# Shaping a nanobody against YafO

The target is the mRNA interferase YafO from Gammaproteobacteria, or possibly one domain of it: MGVSVTVHKDVEFHEVAIVYAKLLEHWKRTALLPSVFGRDGQWEHNSRTLDSNIYKLHIRMPDEIPWEKYKPQIDRYSDNYLVYVQHWMDSKSFQVISIMSPKAHELAKTSFLTELERRAEEFHSI

The starting binder is a 114-residue nanobody: QVQLVESGGGLVQAEGSLRLSCLVSGDTFSGAIAGWYRQAPGKQREFVARILTESNIKYADSVRGRFTISKDNSKKTLYLQMGSLQPEDTAVYYCRLLGSSEYWGQGTQVTVSS

The two are predicted to dock like this:
């Protein structure tokens, strides 16, 4: 046990985010990958989001067809991200800070990454 | 463990109606995203409808206005009321639950004759 996942107050698609936070908690606790979760990574060319421990997880939204179980996680690409943060002091504490949908790749090219950093800092301060 | 059992499928004439039910056994139903998908022979599975709360429902464009999704938390049952059925609605219908984990039902056949 010990894994805790919360949801930031400003998250988009708040009711979906609450459910996906439970799925994220289950995944982190058990390593059983939900079929709506895909490639997990970071913005590797953005040092500020890296320093803030921000992850982008490709997801399928509830009204989309989930990935087949045989498809490896690293190959599951989508244009929706579940953005979450791992706490800097507690490696078992996470927060969902955004659902970027649709056109997540385009949104990630904007100042929205600065908003993600702000939300991450609020989480790190608690 | 959670299990989903669909019922209510069958053969119906065009313009007819059916109500599908999905009984959820286990602890997790309230607060989950519940939905229906369908798969016709030779086609990919497609989204039909999903419900989080009575104020948070989404339908596929092809069924909007004809189908109504609902759930009864006390009976742990998801419903799909299908009206104005057409031959194109012929498919195996699957219920799905996203909660603390994810679950699919076995499917129920709906056949709409012309």
């Amino acid at each position: 046990m010990g894994v805790s996942v919360t949801v930031h107050k400003d998250v988009e698609f708040h009711e979906v985010a609450i459910v996906y936070a439970k799925l994220l908690e289950h995944w982190k606790r058990t390593a059983l990958l939900p079929s709506v979760f895909g490639r997990d990574g970071q913005w590797e060319h953005n040092s500020r989001t890296l320093d803030s421990n921000i992850y982008k997880l490709h997801i399928r939204m509830p009204d989309e067809i989930p990935w087949e179980k045989y498809k490896p996680q690293i190959d599951r690409y989508s244009d929706n991200y579940l953005v979450y943060v791992q706490h800097w002091m507690d490696s078992k504490s996470f927060q969902v800070i955004s659902i970027m949908s649709p056109k997540a790749h385009e949104l990630a090219k904007t100042s929205f990454l600065t908003e993600l950093e702000r939300r991450a800092e609020e989480f790190h301060s608690i | 463990q959670v299990q989903l059992v669909e019922s209510g499928g069958g053969l119906v004439q065009a313009e007819g109606s059916l109500r599908l039910s999905c009984l959820v056994s286990g602890d997790t139903f309230s607060g989950a995203i519940a939905g229906w998908y369908r798969q016709a022979p030779g086609k990919q599975r497609e989204f039909v409808a999903r419900i989080l709360t009575e104020s948070n429902i989404k339908y596929a464009d092809s069924v909007r206005g004809r189908f109504t999704i609902s759930k009864d938390n006390s009976k742990k049952t998801l419903y799909l009321q299908m009206g104005s059925l057409q031959p194109e609605d012929t498919a195996v219908y699957y219920c799905r639950l996203l909660g603390s984990s994810e679950y699919w039902g076995q499917g129920t056949q709906v056949t709409v004759s012309s």

The site on the target combines a helical surface (Glu15, Val16, Val19, Tyr20, Lys22, Leu23 and His26) with two loop segments, Pro34 to Val36 and Pro62 to Pro66. The nanobody approaches it with its three binding loops, CDR1, CDR2 and CDR3, and with part of its framework. Residues are numbered sequentially along each chain, without an antibody numbering scheme.

All structures and outcomes here are predictions from modelling, and none has been checked by experiment. Each trial starts from the best design so far and is compared with it.

## CDR3 and the neighbouring CDR2

Trial 1. The binder's Gly99, in CDR3, only grazes the target's Val19, Lys22 and Leu23. What does Gly99→Phe do?

Prediction: Predicted binding is essentially unchanged, and Gly99 stays. The new ring rests against Lys22, and the binder's Ser101 gains a hydrogen bond to the target's His26. The added contacts may be offset by the cost of placing a bulky ring here.

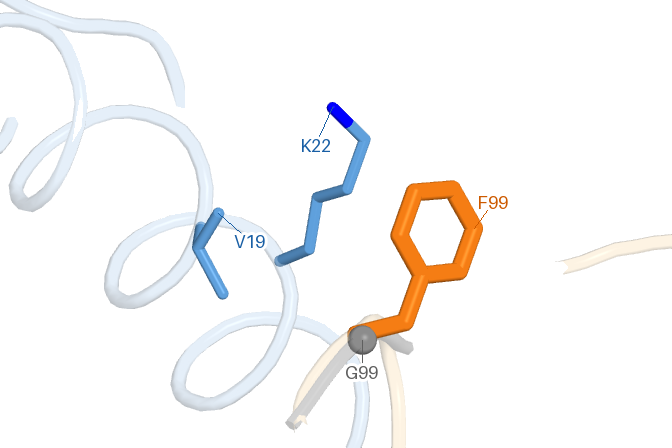
Gly99→Phe beside the target's Val19 and Lys22, with the old side chain in gray, the new one in orange and target residues in blue. The close-ups each come from a single predicted structure, whose polar contacts are dashed; only those that persist from model to model count as bonds in the text.

Trial 2. In CDR2, the binder's Asn56 hydrogen-bonds to the target's Glu15. In CDR3, Ser100 and Ser101 lightly touch the target's Leu23 and His26, and Ser100 also brushes Lys22. How do Asn56→His, Ser100→Trp and Ser101→Arg fare together?

Prediction: This is a far poorer predicted binder, and the mutations are dropped. The model cannot place it reliably on the target. A disturbed hydrogen bond or crowding by two large side chains could be responsible, but their effects cannot be separated.

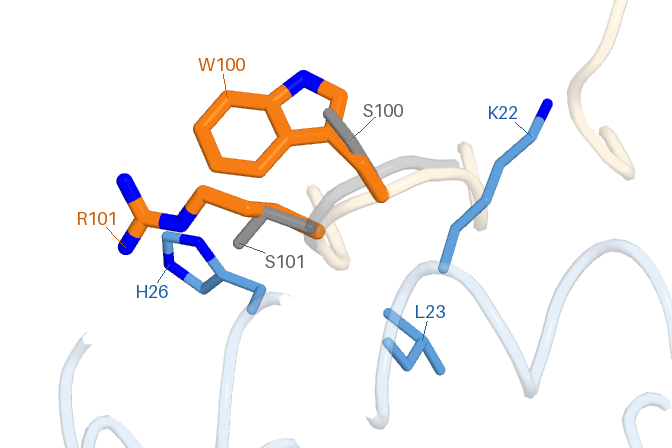
Ser100→Trp and Ser101→Arg near the target's Lys22, Leu23 and His26.

Trial 3. The binder's Leu98, in CDR3, lies in loose contact with the target's Val19, Tyr20, Leu23 and Pro62. What follows from Leu98→Asn?

Prediction: The mutation is predicted to destabilize the complex greatly, so Leu98 remains. No dependable binding arrangement emerges. The surrounding target residues are largely nonpolar, and a polar amide would probably shed water there without finding good hydrogen-bond partners.

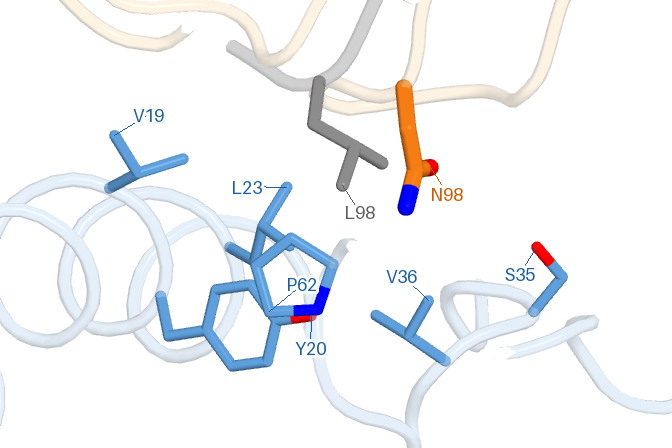
Leu98→Asn among the target's Val19, Tyr20, Leu23, Ser35, Val36 and Pro62.

## CDR2 and the acidic side chains

Trial 4. The binder's Arg50, in CDR2, makes only glancing contact with the target's Pro62. How does the design respond to Arg50→Lys?

Prediction: The modelled interaction gets much weaker, with no trustworthy placement of the binder, and Arg50 is retained. Its sparse contacts do not explain this. Both residues are positive, so arginine's longer reach or flat guanidinium group may matter, perhaps in supporting neighbouring side chains.

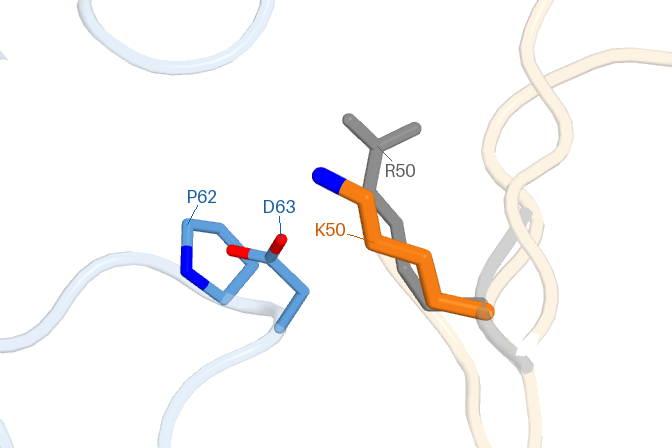
Arg50→Lys next to the target's Pro62 and Asp63.

Trial 5. The binder's Asn56 donates a hydrogen bond to the target's Glu15. What happens with Asn56→Leu alone?

Prediction: The design is predicted to bind far more weakly and is set aside. Leucine lies against Glu15 but cannot hydrogen-bond through its side chain. It is close to asparagine in size, which suggests that the carboxylate needs a polar partner.

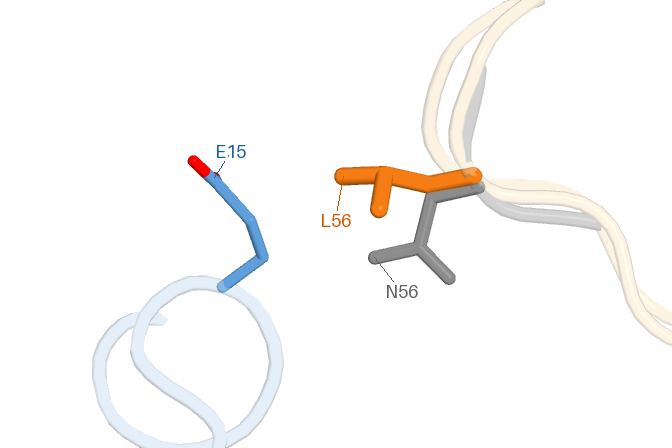
Asn56→Leu beside the target's Glu15.

## The loops facing Lys22

Trial 6. The binder's Gly99 still skims the target's Val19, Lys22 and Leu23. What is the effect of Gly99→Ser?

Prediction: Predicted binding is improved, and Ser99 enters the best design so far. Serine has the same faint contacts as glycine, so they offer no explanation. It may steady the loop by limiting backbone freedom, without the bulk that phenylalanine brings.

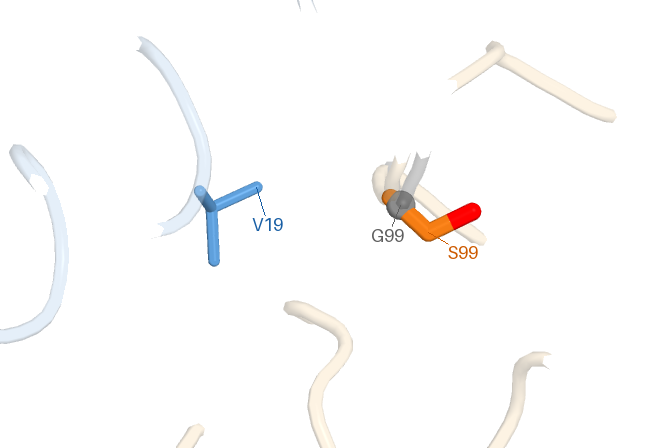
Gly99→Ser near the target's Val19.

Trial 7. The binder's Gly31, in CDR1, brushes the target's Val19 and Lys22. Ser100 is marginally in contact with Lys22, Leu23 and His26, and Ser101 with the latter two. What comes of combining Gly31→Asp, Ser100→Asp and Ser101→Ala?

Prediction: The trio is predicted to stabilize the complex, and all three are carried forward. Their own contacts stay light. Elsewhere, the binder's Arg96 leaves the target's Pro66 and hydrogen-bonds to the backbone of Pro62, while the framework's Tyr37 gains contact with Pro66. The aspartates might complement the positive Lys22, but no salt bridge appears, and no single mutation can be credited.

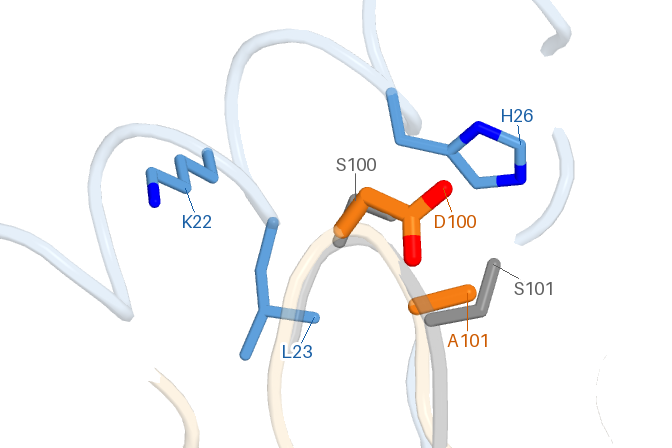
Ser100→Asp and Ser101→Ala facing the target's Lys22, Leu23 and His26.

## Around Val16 and Val19

Trial 8. The binder's Ile33, in CDR1, nestles against the target's Val16, Val19 and Pro62. What does Ile33→Val do?

Prediction: Predicted binding is reduced, and Ile33 stays. Valine keeps Val19 and Pro62 but loses Val16. With one carbon fewer, it probably leaves this hydrophobic patch incompletely covered.

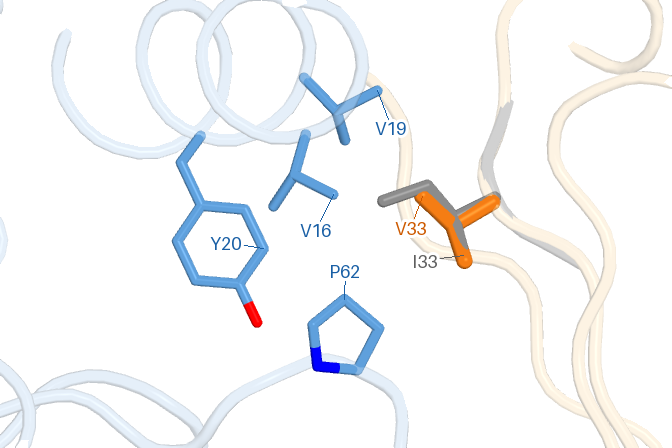
Ile33→Val among the target's Val16, Val19, Tyr20 and Pro62.

Trial 9. The binder's Leu52, in CDR2, rests on the target's Glu15 and Val16. How does Leu52→Ile compare?

Prediction: The design is predicted to bind more tightly and becomes the best design so far. Isoleucine holds on to Glu15 but gives up Val16, so extra contact is not the reason. Branching closer to the backbone may suit the local shape of CDR2.

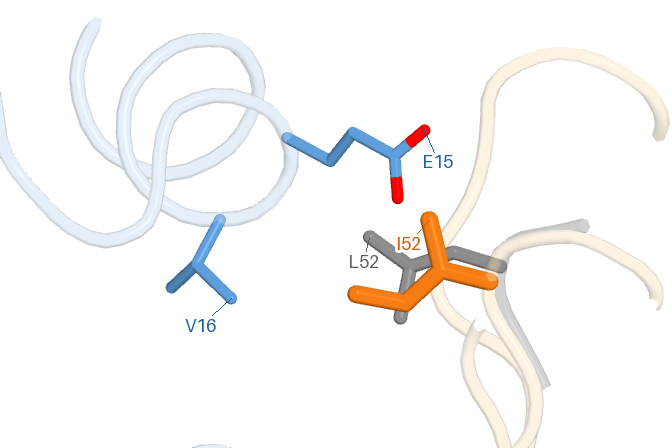
Leu52→Ile beside the target's Glu15 and Val16.

Trial 10. The binder's Ile33 continues to bridge the target's Val16, Val19 and Pro62. What follows from Ile33→Phe?

Prediction: The modelled interaction gets much weaker, and the mutation is discarded. Phenylalanine keeps all three partners and adds Glu15 and Tyr20, but the binder's Arg50 loses its contact with Pro62. The ring probably crowds the space, touching more residues while spoiling the fit nearby.

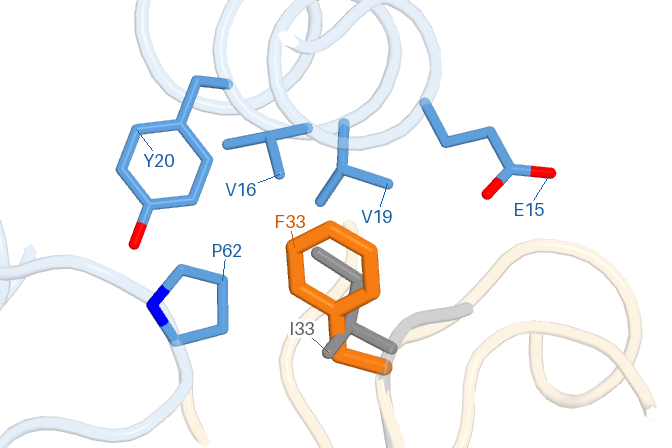
Ile33→Phe among the target's Glu15, Val16, Val19, Tyr20 and Pro62.

Trial 11. With the binder's Ile33 again set against Val16, Val19 and Pro62, what happens with its isomer, in Ile33→Leu?

Prediction: The swap is predicted to destabilize the complex severely, so isoleucine remains. Leucine reaches only Val19 and Pro62. The binder's Ile52 picks up Val16, while Leu98 loses the target's Tyr20. Taken with valine and phenylalanine, this suggests that the position depends on both size and branching.

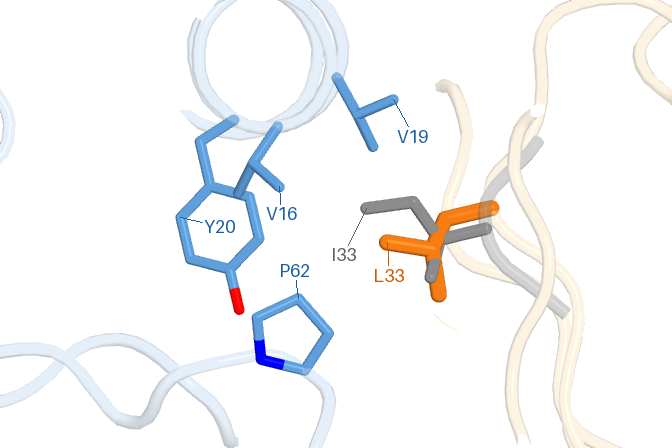
Ile33→Leu among the target's Val16, Val19, Tyr20 and Pro62.

## Across CDR2 and CDR3

Trial 12. The binder's Lys58, in CDR2, lies along the target's Asp63 and forms a salt bridge with it. In CDR3, Arg96 hydrogen-bonds to the backbone of Pro62, and Leu98 leans on Tyr20. How do Lys58→Thr, Arg96→Phe and Leu98→Trp fare together?

Prediction: The result is a much poorer predicted binder, and none of the three is kept. Thr58 hardly reaches Asp63 and Phe96 hardly reaches Pro62, so both polar links disappear. Trp98 trades Tyr20 for Val36, Pro62 and Pro66. The binder's Ile33 gains Tyr20, and its Glu102 gains contact with Pro34 and a hydrogen bond to the Ser35 backbone. These additions apparently fail to compensate, though the loss cannot be assigned to any one mutation.

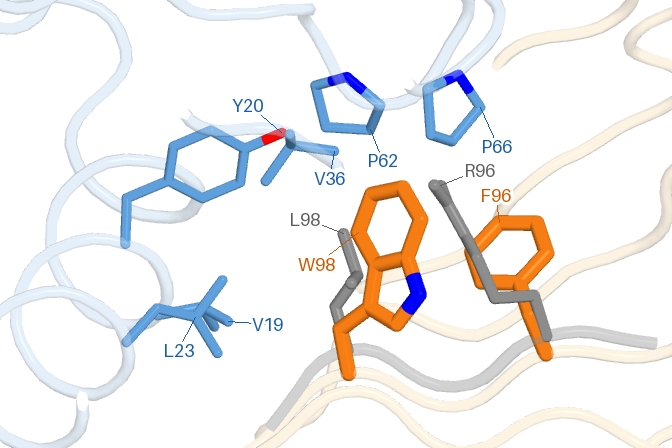
Leu98→Trp and Arg96→Phe near the target's Val19, Tyr20, Leu23, Val36, Pro62 and Pro66.

Trial 13. The binder's Asn56 still hydrogen-bonds to the target's Glu15. What is the effect of Asn56→Tyr?

Prediction: Predicted binding is sharply reduced, and Asn56 is retained. Tyrosine presses against Glu15 without a hydrogen bond, and the binder's Leu98 loses Tyr20. Its hydroxyl probably sits too far out to stand in for the amide. As with leucine, simple contact seems a poor substitute for that bond.

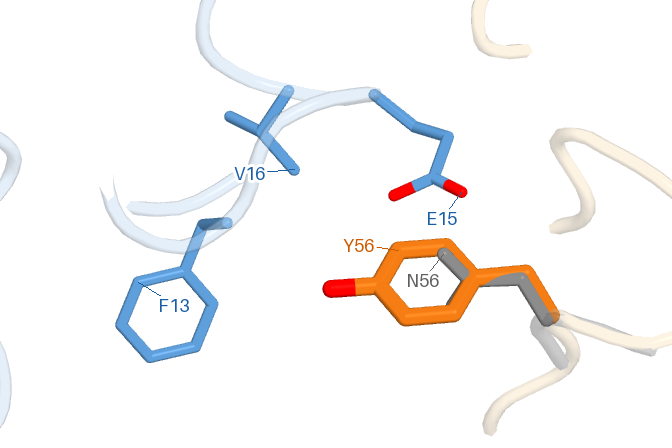
Asn56→Tyr near the target's Phe13, Glu15 and Val16.

Trial 14. The binder's Asp100 sits at the fringe of the target's Lys22, Leu23 and His26. What does Asp100→Val do?

Prediction: The modelled interaction stays about as strong, and Asp100 is kept. Valine makes equally light contact. The binder's Ala101 settles against His26, while Glu102 gains contact with Ser35 and a hydrogen bond to its backbone. A negative charge at position 100 therefore seems dispensable.

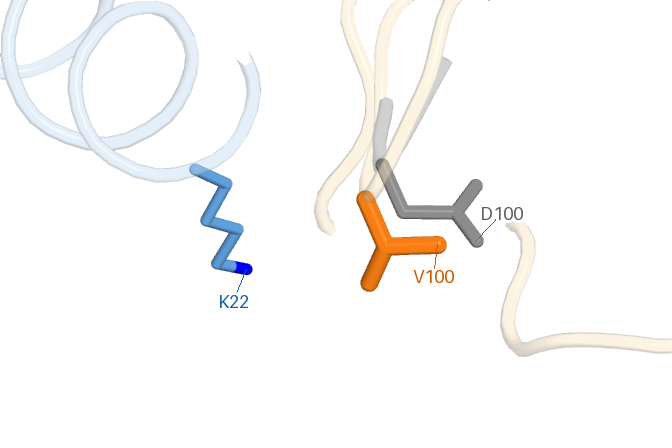
Asp100→Val near the target's Lys22.

## CDR1 against the helix

Trial 15. The binder's Ile33 touches the target's Val16, Val19 and Pro62. How does Ile33→Val fare now that position 52 is isoleucine?

Prediction: The design is again predicted to bind more weakly, and Ile33 stays. Valine loses Val16 as before. The binder's Ile52 takes up that contact and Thr53 gains a hydrogen bond to Glu15, but these adjustments do not appear to replace isoleucine's fit.

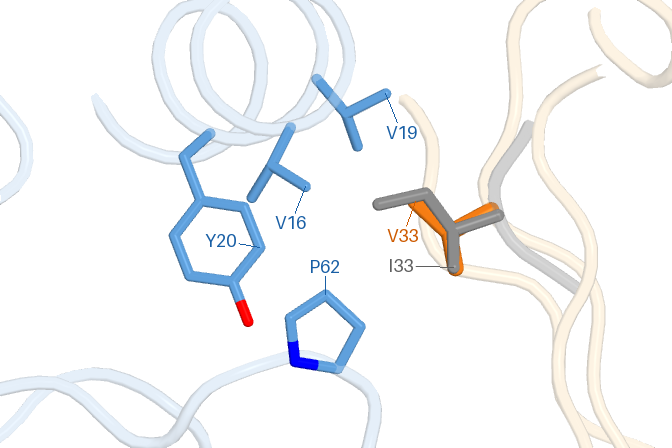
Ile33→Val, in the Ile52 design, among the target's Val16, Val19, Tyr20 and Pro62.

Trial 16. The binder's Ala32, in CDR1, has no consistent contact with the target. What follows from Ala32→Gly?

Prediction: This is a better predicted binder, and Gly32 is adopted. Glycine just brushes the target's Val19. In CDR3, Leu98 gains Leu23, Ala101 gains His26, and Glu102 hydrogen-bonds to the Ser35 backbone, while the framework's Tyr37 loses Ile65. Removing the methyl group may let the loops settle more closely on the target.

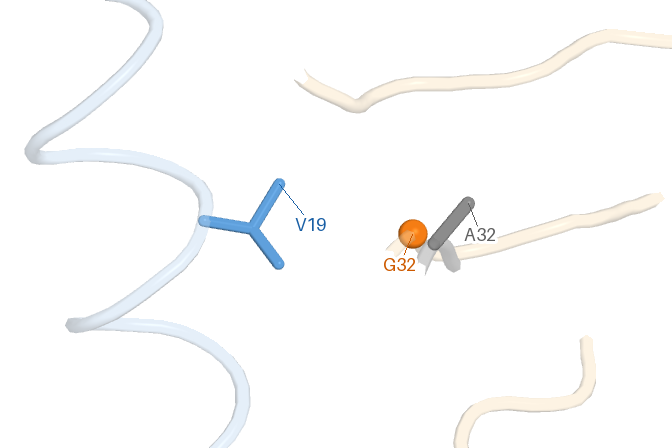
Ala32→Gly near the target's Val19.

## The whole interface

The best design overall carries Gly31→Asp, Ala32→Gly, Leu52→Ile, Gly99→Ser, Ser100→Asp and Ser101→Ala. It is predicted to bind far more tightly than the starting nanobody, and its interface is modelled with confidence.

Its sequence is: QVQLVESGGGLVQAEGSLRLSCLVSGDTFSDGIAGWYRQAPGKQREFVARIITESNIKYADSVRGRFTISKDNSKKTLYLQMGSLQPEDTAVYYCRLLSDAEYWGQGTQVTVSS

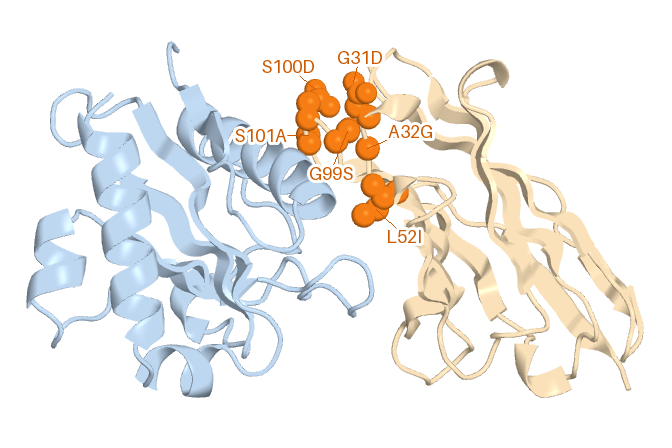
The final complex, with the target in pale blue, the binder in pale orange and side chains that differ from the start as orange spheres.

## What YafO wants from a binder

On the helical surface, the predictions favor closely fitted aliphatic side chains. The binder's Ile33 covers the target's Val16 and Val19 and reaches across to Pro62, while Leu98 meets Tyr20 and Leu23. The target's Glu15 is best served by a compact hydrogen-bond donor, Asn56, with Ile52 alongside.

At the target's Pro62 to Pro66 loop, the favored design mixes positive and aromatic residues. Arg50 lies against Pro62 and Asp63, Lys58 forms a salt bridge with Asp63, and Arg96 bonds to the Pro62 backbone. From the framework, Tyr37 bonds to the backbone of Pro62 and Glu64, Phe47 meets Asp63, and Tyr37 and Trp104 cover Pro66. On the other target loop, Ser35 hydrogen-bonds with the binder's Glu102. Of these binder residues, only Arg50 is varied alone, so the importance of the others is inferred mainly from their contacts.

At the edges, the predictions favor small residues, Gly32 and Ser99, and accept either aspartate or valine at position 100. They argue against changing the size or branching of Ile33, putting a polar amide at 98, replacing Arg50 with lysine, or trading the Asn56 hydrogen bond for bulk or nonpolar contact.